# Reading an antibody interface through its substitutions

The starting design is an antibody Fv modelled against a Regulator of ribonuclease activity B domain-containing protein from Cellvibrio. Its heavy chain lies across the target's strands and a helix, while its light chain meets an acidic region.

Target sequence: MEFPNDDDGGLLQMLHEHGIDLTAPMDLEFGVHCPDEATALQIETALQAAGYKAHALYDEGDLEEGEVMTAENEESWPFWAVVVFINMVPEYHEIQRIQAHLNELAGPLGGKSDGWGAVIE

Starting design: VH: QVQLVQSGAEVKKPGASVKVSCKAFGYTSTHLIIHWVRQAPGQGLEWVGWIGILDGDTRYAQKFQGRVTMTRDTSISTAYMELSRLRSDDTAVYYCARPPVPWELRGRFYWGQGTMVTVSS VL: DIQMTQSPSSVSASVGDRVTIACQASQSIRKRLNWYQQRPGKAPQLLIYKASTLQSGVPSRFSGSGSGTDFTLTINSLQPEDFATYYCQQFYDPRWTFGGGTKLEIK

In silico complex, binder last:
Amino acid sequence: MEFPNDDDGGLLQMLHEHGIDLTAPMDLEFGVHCPDEATALQIETALQAAGYKAHALYDEGDLEEGEVMTAENEESWPFWAVVVFINMVPEYHEIQRIQAHLNELAGPLGGKSDGWGAVIE
Amino acid sequence: QVQLVQSGAEVKKPGASVKVSCKAFGYTSTHLIIHWVRQAPGQGLEWVGWIGILDGDTRYAQKFQGRVTMTRDTSISTAYMELSRLRSDDTAVYYCARPPVPWELRGRFYWGQGTMVTVSS
Amino acid sequence: DIQMTQSPSSVSASVGDRVTIACQASQSIRKRLNWYQQRPGKAPQLLIYKASTLQSGVPSRFSGSGSGTDFTLTINSLQPEDFATYYCQQFYDPRWTFGGGTKLEIK
């Protein structure tokens, strides 16, 4: 089985080499990066209205009291996201379509699709 | 819960190079970072460096500057660590590890199984 | 680099004892500290995430506390399977640093 030569194809290639049956449905997570909490909640709502099982997530970051966000401390910034859960056959073009659809819905609100993954158990 | 699988043990002579691979399963994201950590027999854990899988950006510990090179192949979701001009005190188990992707529901630090590299004459 | 100082370097204790291991950072790392258990010949296993969050499958006799620069791992009612080496690790700076380790020996 041959997969496209990009990051989505690379992950599918590795799942295949790990022995995962890519013809069977499996639980996938899709990430959407959000600029702030209010936007994450709006995006969660928009994705839910479109039929996705979506959940907003917040990481408060590690900035010290009085410290401001700068390019030098970016790894300490607060982070907001929406995760989307889908049970599906992990087919390359469908995965691409979903990421594009998430961008279409989240983009006007300032969000951006940030990849996908599977919990292997 | 296997998320990182490494290449097999290596036996090398002083002055040679070794290249260890780490296949990353489960997730793709611009935040997917693979760290390399080594442990000499009977010793503690020593950070070697990290590589971003998608952008190829790297950071090396000062001790390894000039001898270590980290690369990746996104088409198979794999990171590599190459250590050159080997000497006997480079004998160690080399681990790859990754922090959680920020939107990963069950954020965990995952470790590969380790690759024993033995440098002996 | 952020220096991680771990103490003691080794401890001998009996089954049923309470053991406390300390880890000190050279600067504040907030709660960005992990604790690992390592058995001989195995990769490190995550016990405690972000100072105090117990990982799934880890017995409740393990606990972590602390913030800033001072952190503790506590094992209540020590069991024979707890014989291992324990490491703290900061991930506040992506240039990870580890404590020197604490070897726990069961009397």
């Amino acid at each position: 089985m041959e997969f496209p030569n990009d990051d989505d194809g690379g992950l599918l290639q590795m799942l295949h080499e790990h022995g995962i049956d890519l013809t069977a449905p499996m639980d996938l997570e899709f990430g959407v990066h959000c600029p702030d909490e209010a936007t994450a909640l709006q995006i969660e709502t928009a994705l839910q209205a479109a039929g996705y099982k979506a959940h907003a997530l917040y990481d408060e970051g590690d900035l010290e009291e009085g410290e401001v966000m700068t390019a030098e401390n970016e790894e300490s910034w607060p982070f907001w996201a929406v995760v989307v859960f889908i049970n599906m056959v992990p087919e390359y073009h469908e995965i691409q379509r979903i990421q594009a659809h998430l961008n279409e819905l989240a983009g006007p609100l300032g969000g951006k699709s940030d990849g996908w993954g599977a919990v292997i158990e | 819960q296997v998320q990182l699988v490494q290449s097999g043990a290596e036996v090398k002579k002083p002055g040679a190079s070794v290249k260890v691979s780490c296949k990353a399963f489960g997730y793709t994201s611009t935040h997917l970072i693979i760290h390399w950590v080594r442990q000499a027999p009977g010793q503690g854990l020593e950070w070697v460096g990290w590589i971003g899988i998608l952008d190829g950006d790297t950071r090396y510990a000062q001790k390894f500057q000039g001898r270590v090179t980290m690369t990746r192949d996104t088409s198979i979701s794999t990171a590599y660590m190459e250590l050159s001009r080997l000497r006997s005190d480079d004998t160690a188990v080399y681990y790859c590890a990754r922090p959680p992707v920020p939107w990963e529901l069950r954020g965990r630090f995952y470790w590969g199984q380790g690759t024993m590299v033995t440098v002996s004459s | 680099d952020i220096q991680m100082t771990q103490s003691p370097s080794s401890v001998s204790a009996s089954v049923g004892d309470r053991v406390t291991i300390a880890c000190q950072a050279s600067q504040s790392i907030r709660k960005r500290l992990n604790w690992y258990q390592q058995r001989p010949g195995k990769a490190p296993q995550l016990l405690i995430y972000k100072a105090s969050t117990l990982q799934s499958g880890v017995p409740s006799r393990f606990s972590g506390s602390g913030s800033g620069t001072d952190f503790t791992l506590t094992i209540n009612s020590l069991q024979p399977e707890d014989f291992a080496t324990y490491y703290c690790q900061q991930f506040y700076d992506p240039r990870w640093t580890f404590g020197g380790g604490t070897k726990l020996e069961i009397k």

Numbering runs sequentially along each chain, not by an antibody scheme. Heavy-chain CDR-H1 pairs its backbone with target W116 and A118, heavy-chain W103 rests against target E29 to G31 and D114 to W116, and the framework covers target M14 and H18. Light-chain R30 and R32 engage the target between D59 and E64.

The structures and outcomes here are all predictions, with no measured affinities behind them. Each round tests one substitution against the parent sequence, the best design so far.

## 1. What does heavy-chain H31K do?

Predicted affinity rises, and H31K enters the parent sequence. This CDR-H1 position trades histidine's hydrogen bond to target D114 for a salt bridge with target E74, while light-chain R32 gains a hydrogen bond to the target's E75 backbone. Lysine's reach and positive charge probably suit these acidic surroundings.

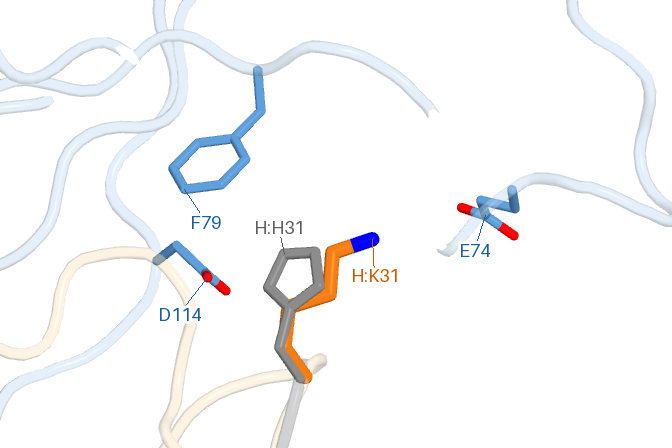
Heavy-chain H31K, with the old side chain in gray, the new one in orange and target E74, F79 and D114 in blue. Throughout, dashed lines are the polar contacts of just the one model drawn; the description keeps to bonds found in a majority of the models.

## 2. How does heavy-chain P102V fare?

P102V lowers predicted affinity, so proline stays in CDR-H3. Both side chains touch target F79, but with valine the antibody shifts: CDR-H1 gains contact with target A118 to I120, and the framework loses contacts with target M14 and E17. Valine may fit the loop's shape less well, though its own contact does not explain the result.

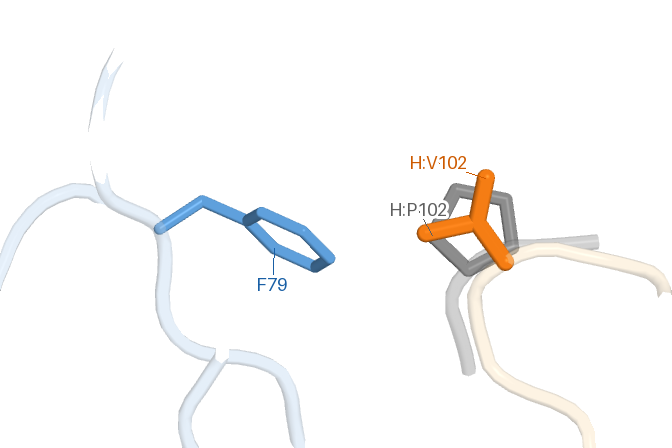
Heavy-chain P102V beside target F79.

## 3. What follows from light-chain K50N?

Predicted affinity holds about level, and the parent sequence keeps lysine. The CDR-L2 salt bridge to target D59 disappears, asparagine finds no lasting partner, and light-chain R30 stops packing against target L63 and E64. These contacts appear to be dispensable here.

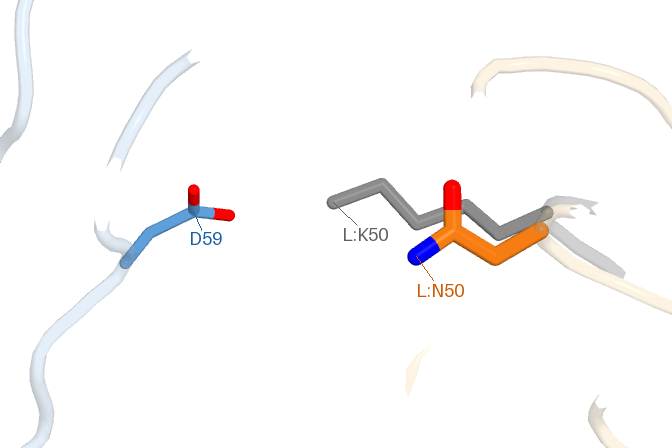
Light-chain K50N near target D59.

## 4. What happens with heavy-chain T28I?

T28I leaves predicted affinity about the same and is not kept. Threonine lies against target L11 and W116, whereas isoleucine meets target L11, M14, L15 and I120, and its backbone pairing moves from W116 to A118. The new hydrophobic packing may offset the framework contacts with target M14 and E17 that are lost as the antibody slides.

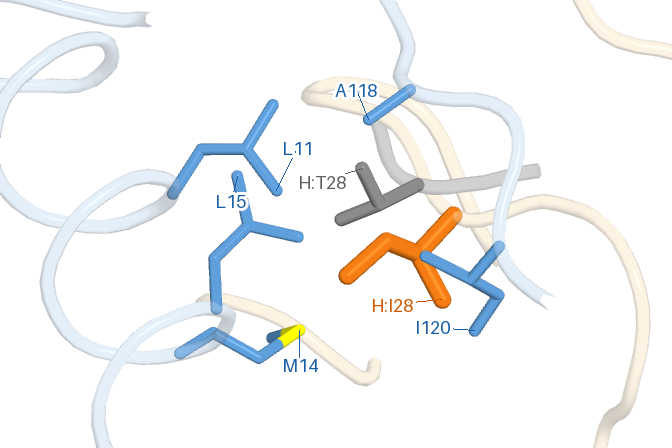
Heavy-chain T28I with target L11, M14, L15, A118 and I120, the old binder overlaid on the new pose.

## 5. What is the effect of heavy-chain W103H?

Predicted affinity falls sharply, and tryptophan remains. In CDR-H3 it covers target E29 to G31 and D114 to W116, hydrogen bonding to D114. With histidine, the complex cannot be placed reliably, so its contacts are unknown. The target's glycines plausibly leave a hollow that needs the larger ring.

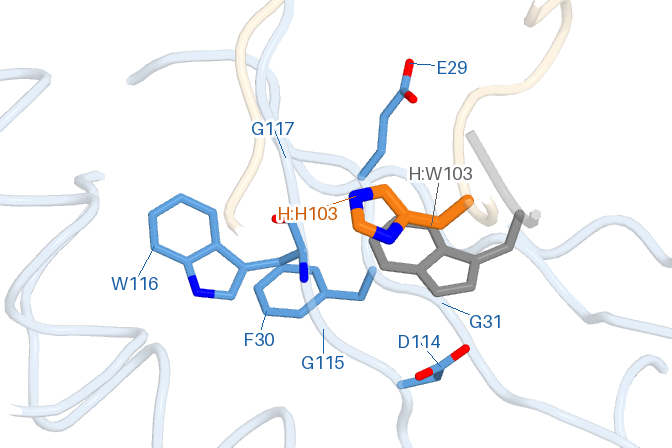
Heavy-chain W103H with target E29 to G31 and D114 to G117.

## 6. How does heavy-chain G26M compare?

With G26M, predicted affinity falls, so glycine stays. The backbone bond to target A118 survives and methionine reaches target M14, but heavy-chain K23 and F25 lose their packing on that helix. A side chain at this CDR-H1 position seems to compete with the framework for the same surface.

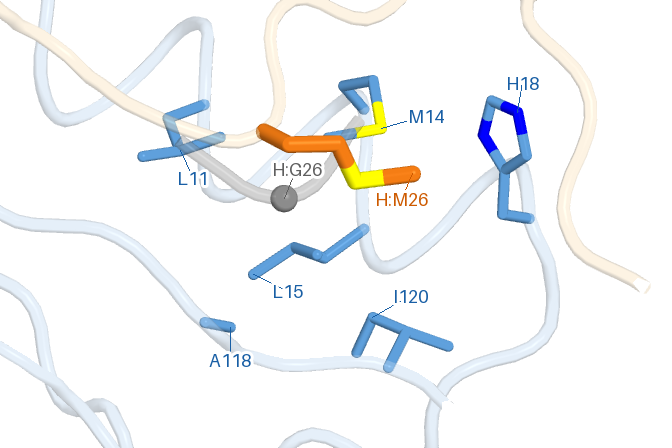
Heavy-chain G26M among target L11, M14, L15, H18, A118 and I120.

## 7. What comes of heavy-chain Y27R?

This round brings a fall in predicted affinity, and Y27R is set aside. Tyrosine hydrogen bonds to target E29 and lies against E29 and G117. Arginine forms a salt bridge with E29 but lacks that packing, and the antibody moves, losing framework contacts with target M14 and E17. Matching the charge apparently cannot replace the ring's fit.

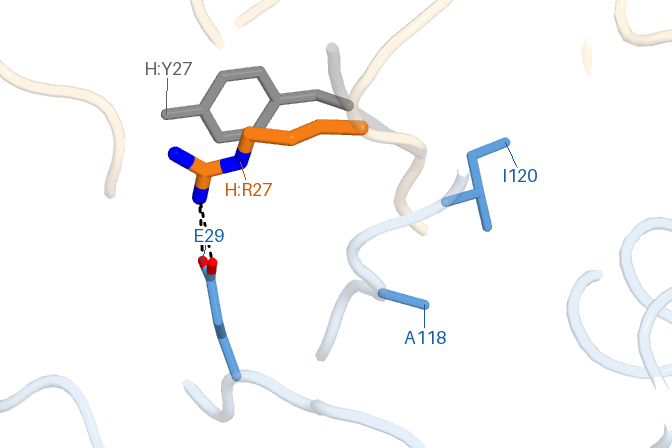
Heavy-chain Y27R with target E29, A118 and I120, the old binder overlaid on the new pose.

## 8. What does light-chain Y92K change?

Y92K raises predicted affinity and joins heavy-chain H31K in the parent sequence. The CDR-L3 tyrosine only grazes target E75 and S76, while lysine lies along target D62 and forms a salt bridge with E64. Light-chain R30 gives up contacts with that loop, but the added charge seems to outweigh the loss.

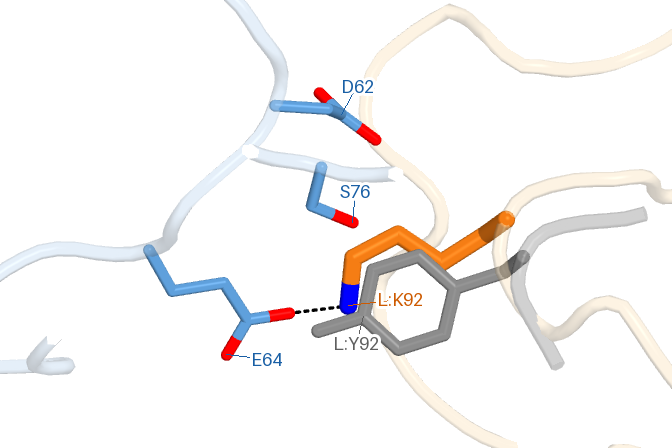
Light-chain Y92K with target D62, E64 and S76.

## 9. Where does heavy-chain T30I lead?

Predicted affinity falls, leaving the parent sequence unchanged. Threonine hydrogen bonds to target D114 through both backbone and side chain. Isoleucine instead settles against target D7, L11 and W116, as CDR-H1 slides and framework contacts with target M14 and E17 are lost. A hydrophobic side chain may draw the loop away from its polar anchor.

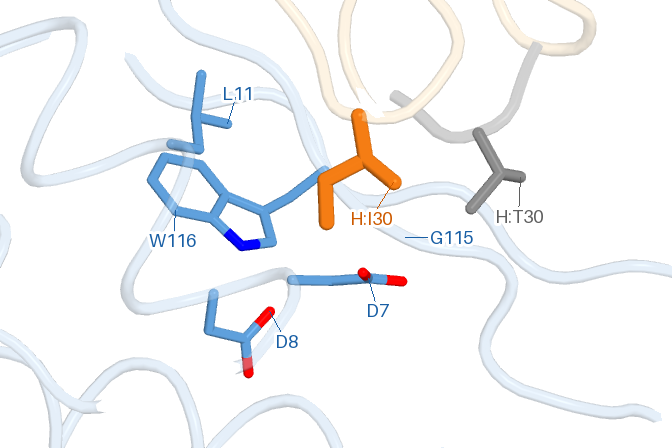
Heavy-chain T30I with target D7, D8, L11, G115 and W116, the old binder overlaid on the new pose.

## 10. How does heavy-chain W103M fare?

A large fall in predicted affinity rules out W103M. Methionine touches only target G31 and D114, without tryptophan's hydrogen bonds, and heavy-chain Y27 loses its bond to target E29. Together with the histidine result, this suggests that the site needs tryptophan's combination of a broad, flat surface and a hydrogen bond donor.

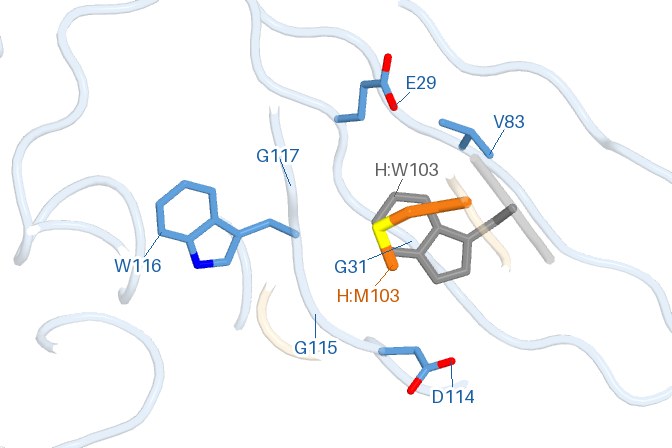
Heavy-chain W103M with target E29, G31, V83 and D114 to G117.

## 11. What happens with heavy-chain Y27H?

Predicted affinity falls steeply, so tyrosine is retained. Histidine merely brushes target G117 and loses the hold on E29, while framework contacts with target N5, M14 and E17 also drop away. The smaller ring is probably too short to reach E29, which may explain why it costs more than arginine.

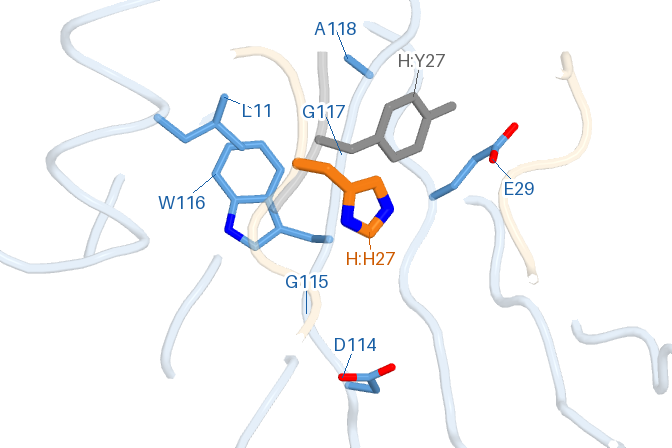
Heavy-chain Y27H with target L11, E29 and D114 to A118.

## 12. What does heavy-chain T30N do?

There is little change in predicted affinity, and T30N is not carried forward. Asparagine keeps the backbone hydrogen bond to target D114 but lacks the one from threonine's hydroxyl. That side-chain bond therefore looks inessential, at least with another small polar residue in place.

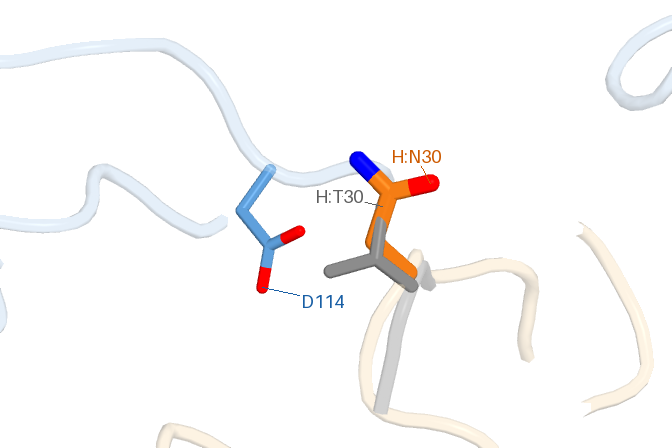
Heavy-chain T30N beside target D114.

## 13. How does light-chain K50H compare?

K50H leaves predicted affinity essentially steady, and lysine stays. In this parent sequence lysine only skims target D59, and histidine makes no persistent contact. As with asparagine, the position appears to contribute little.

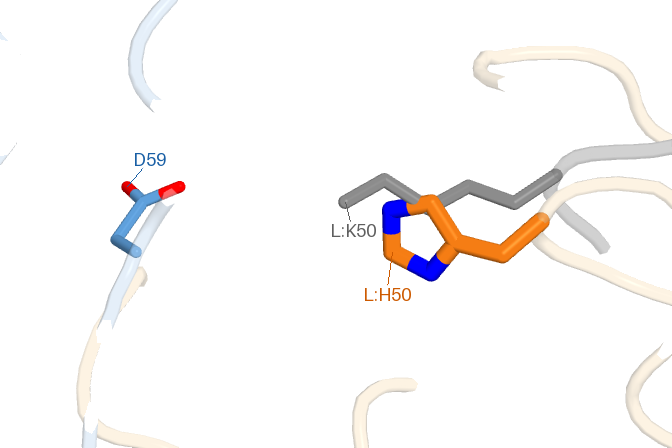
Light-chain K50H near target D59.

## 14. What follows from heavy-chain P102Y?

Predicted affinity is about unchanged, so proline remains. Tyrosine keeps the contact with target F79, adds H33 and A81, and packs against and hydrogen bonds to D114. Meanwhile heavy-chain W103 loses a hydrogen bond to that aspartate, and some framework packing on target N5 and M14 disappears. Gains and losses may cancel.

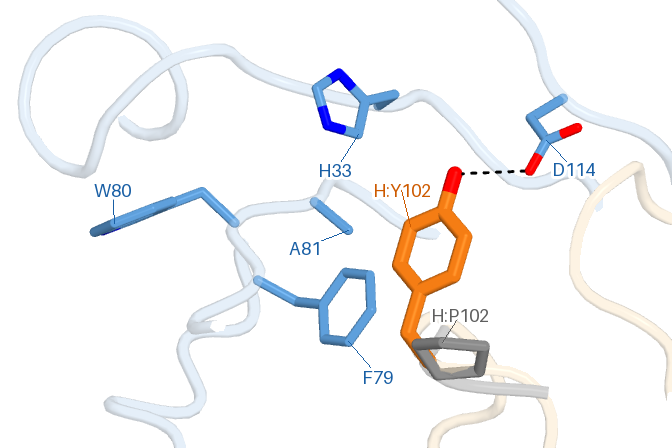
Heavy-chain P102Y with target H33, F79, W80, A81 and D114.

## 15. What is the effect of heavy-chain T30A?

Predicted affinity falls in this round, and threonine is kept. Alanine retains only the backbone bond to target D114, and light-chain contacts around target D62 rearrange. Asparagine loses the same side-chain bond without penalty, so that loss alone is no explanation. Side-chain size or polarity may matter.

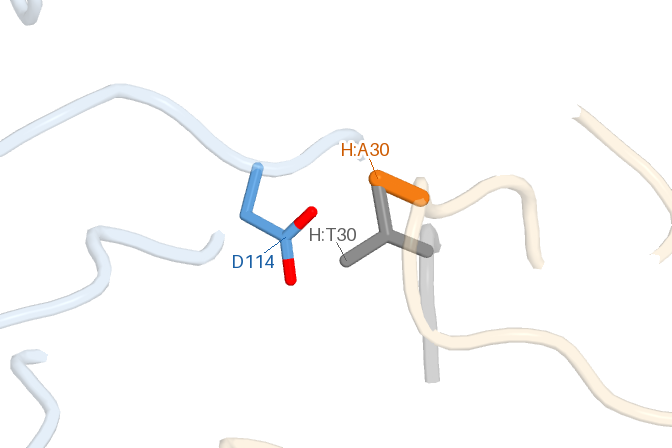
Heavy-chain T30A beside target D114.

## 16. What comes of light-chain P94K?

Predicted affinity rises sharply, and P94K is carried forward. Proline contacts only target E75. Lysine keeps that contact, adds packing and a salt bridge with target E74, and pairs its backbone with target E72. Light-chain S28 and R30 gain contacts with target E64 as light-chain K92 loses its salt bridge there. The benefit may come from both the charge and a freer CDR-L3 backbone, which now has the amide hydrogen that proline lacks.

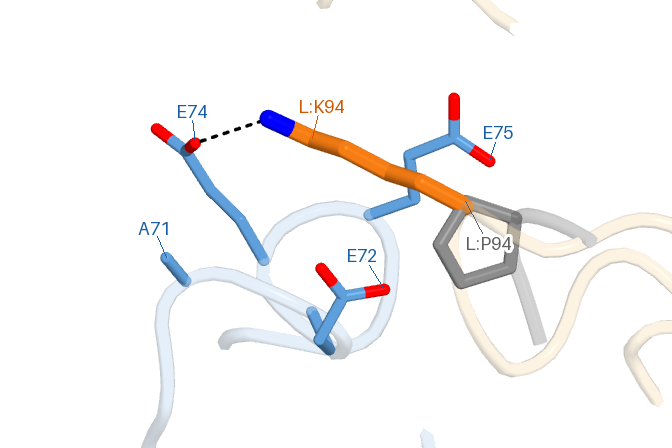
Light-chain P94K with target A71, E72, E74 and E75.

## Which design ranks highest?

The best design combines heavy-chain H31K with light-chain Y92K and P94K. Its predicted affinity is far above the start's, and its interface is modelled with confidence.

Final design: VH: QVQLVQSGAEVKKPGASVKVSCKAFGYTSTKLIIHWVRQAPGQGLEWVGWIGILDGDTRYAQKFQGRVTMTRDTSISTAYMELSRLRSDDTAVYYCARPPVPWELRGRFYWGQGTMVTVSS VL: DIQMTQSPSSVSASVGDRVTIACQASQSIRKRLNWYQQRPGKAPQLLIYKASTLQSGVPSRFSGSGSGTDFTLTINSLQPEDFATYYCQQFKDKRWTFGGGTKLEIK

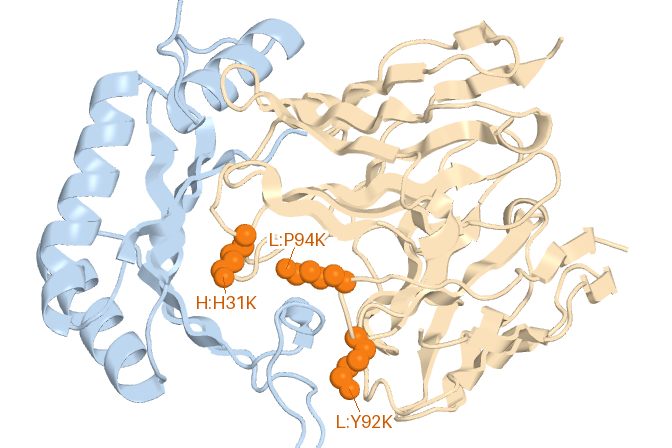
The final complex, with the target in pale blue, the binder in pale orange and side chains that differ from the start as orange spheres.

## What does this target want from a binder?

The predictions favor large aromatic anchors on the target's strands: tryptophan at heavy-chain 103, over target G31 and G115, and tyrosine at heavy-chain 27, reaching target E29. Around them, they favor CDR-H1 backbone pairing with target W116 and A118, glycine at heavy-chain 26, and a small polar residue, threonine or asparagine, at heavy-chain 30.

The predicted gains come from lysines facing the acidic stretch from target D62 to E75. In the final model, heavy-chain K31 and light-chain K94 pair with target E74, and light-chain K92 with target E67. Placement matters, since the charge at light-chain 50 appears dispensable. Heavy-chain 28 tolerates isoleucine and heavy-chain 102 tolerates tyrosine, but their extra contacts bring no predicted benefit.

On the heavy chain, the predictions argue against smaller side chains at 103, histidine or arginine at 27, methionine at 26, isoleucine or alanine at 30, and valine at 102.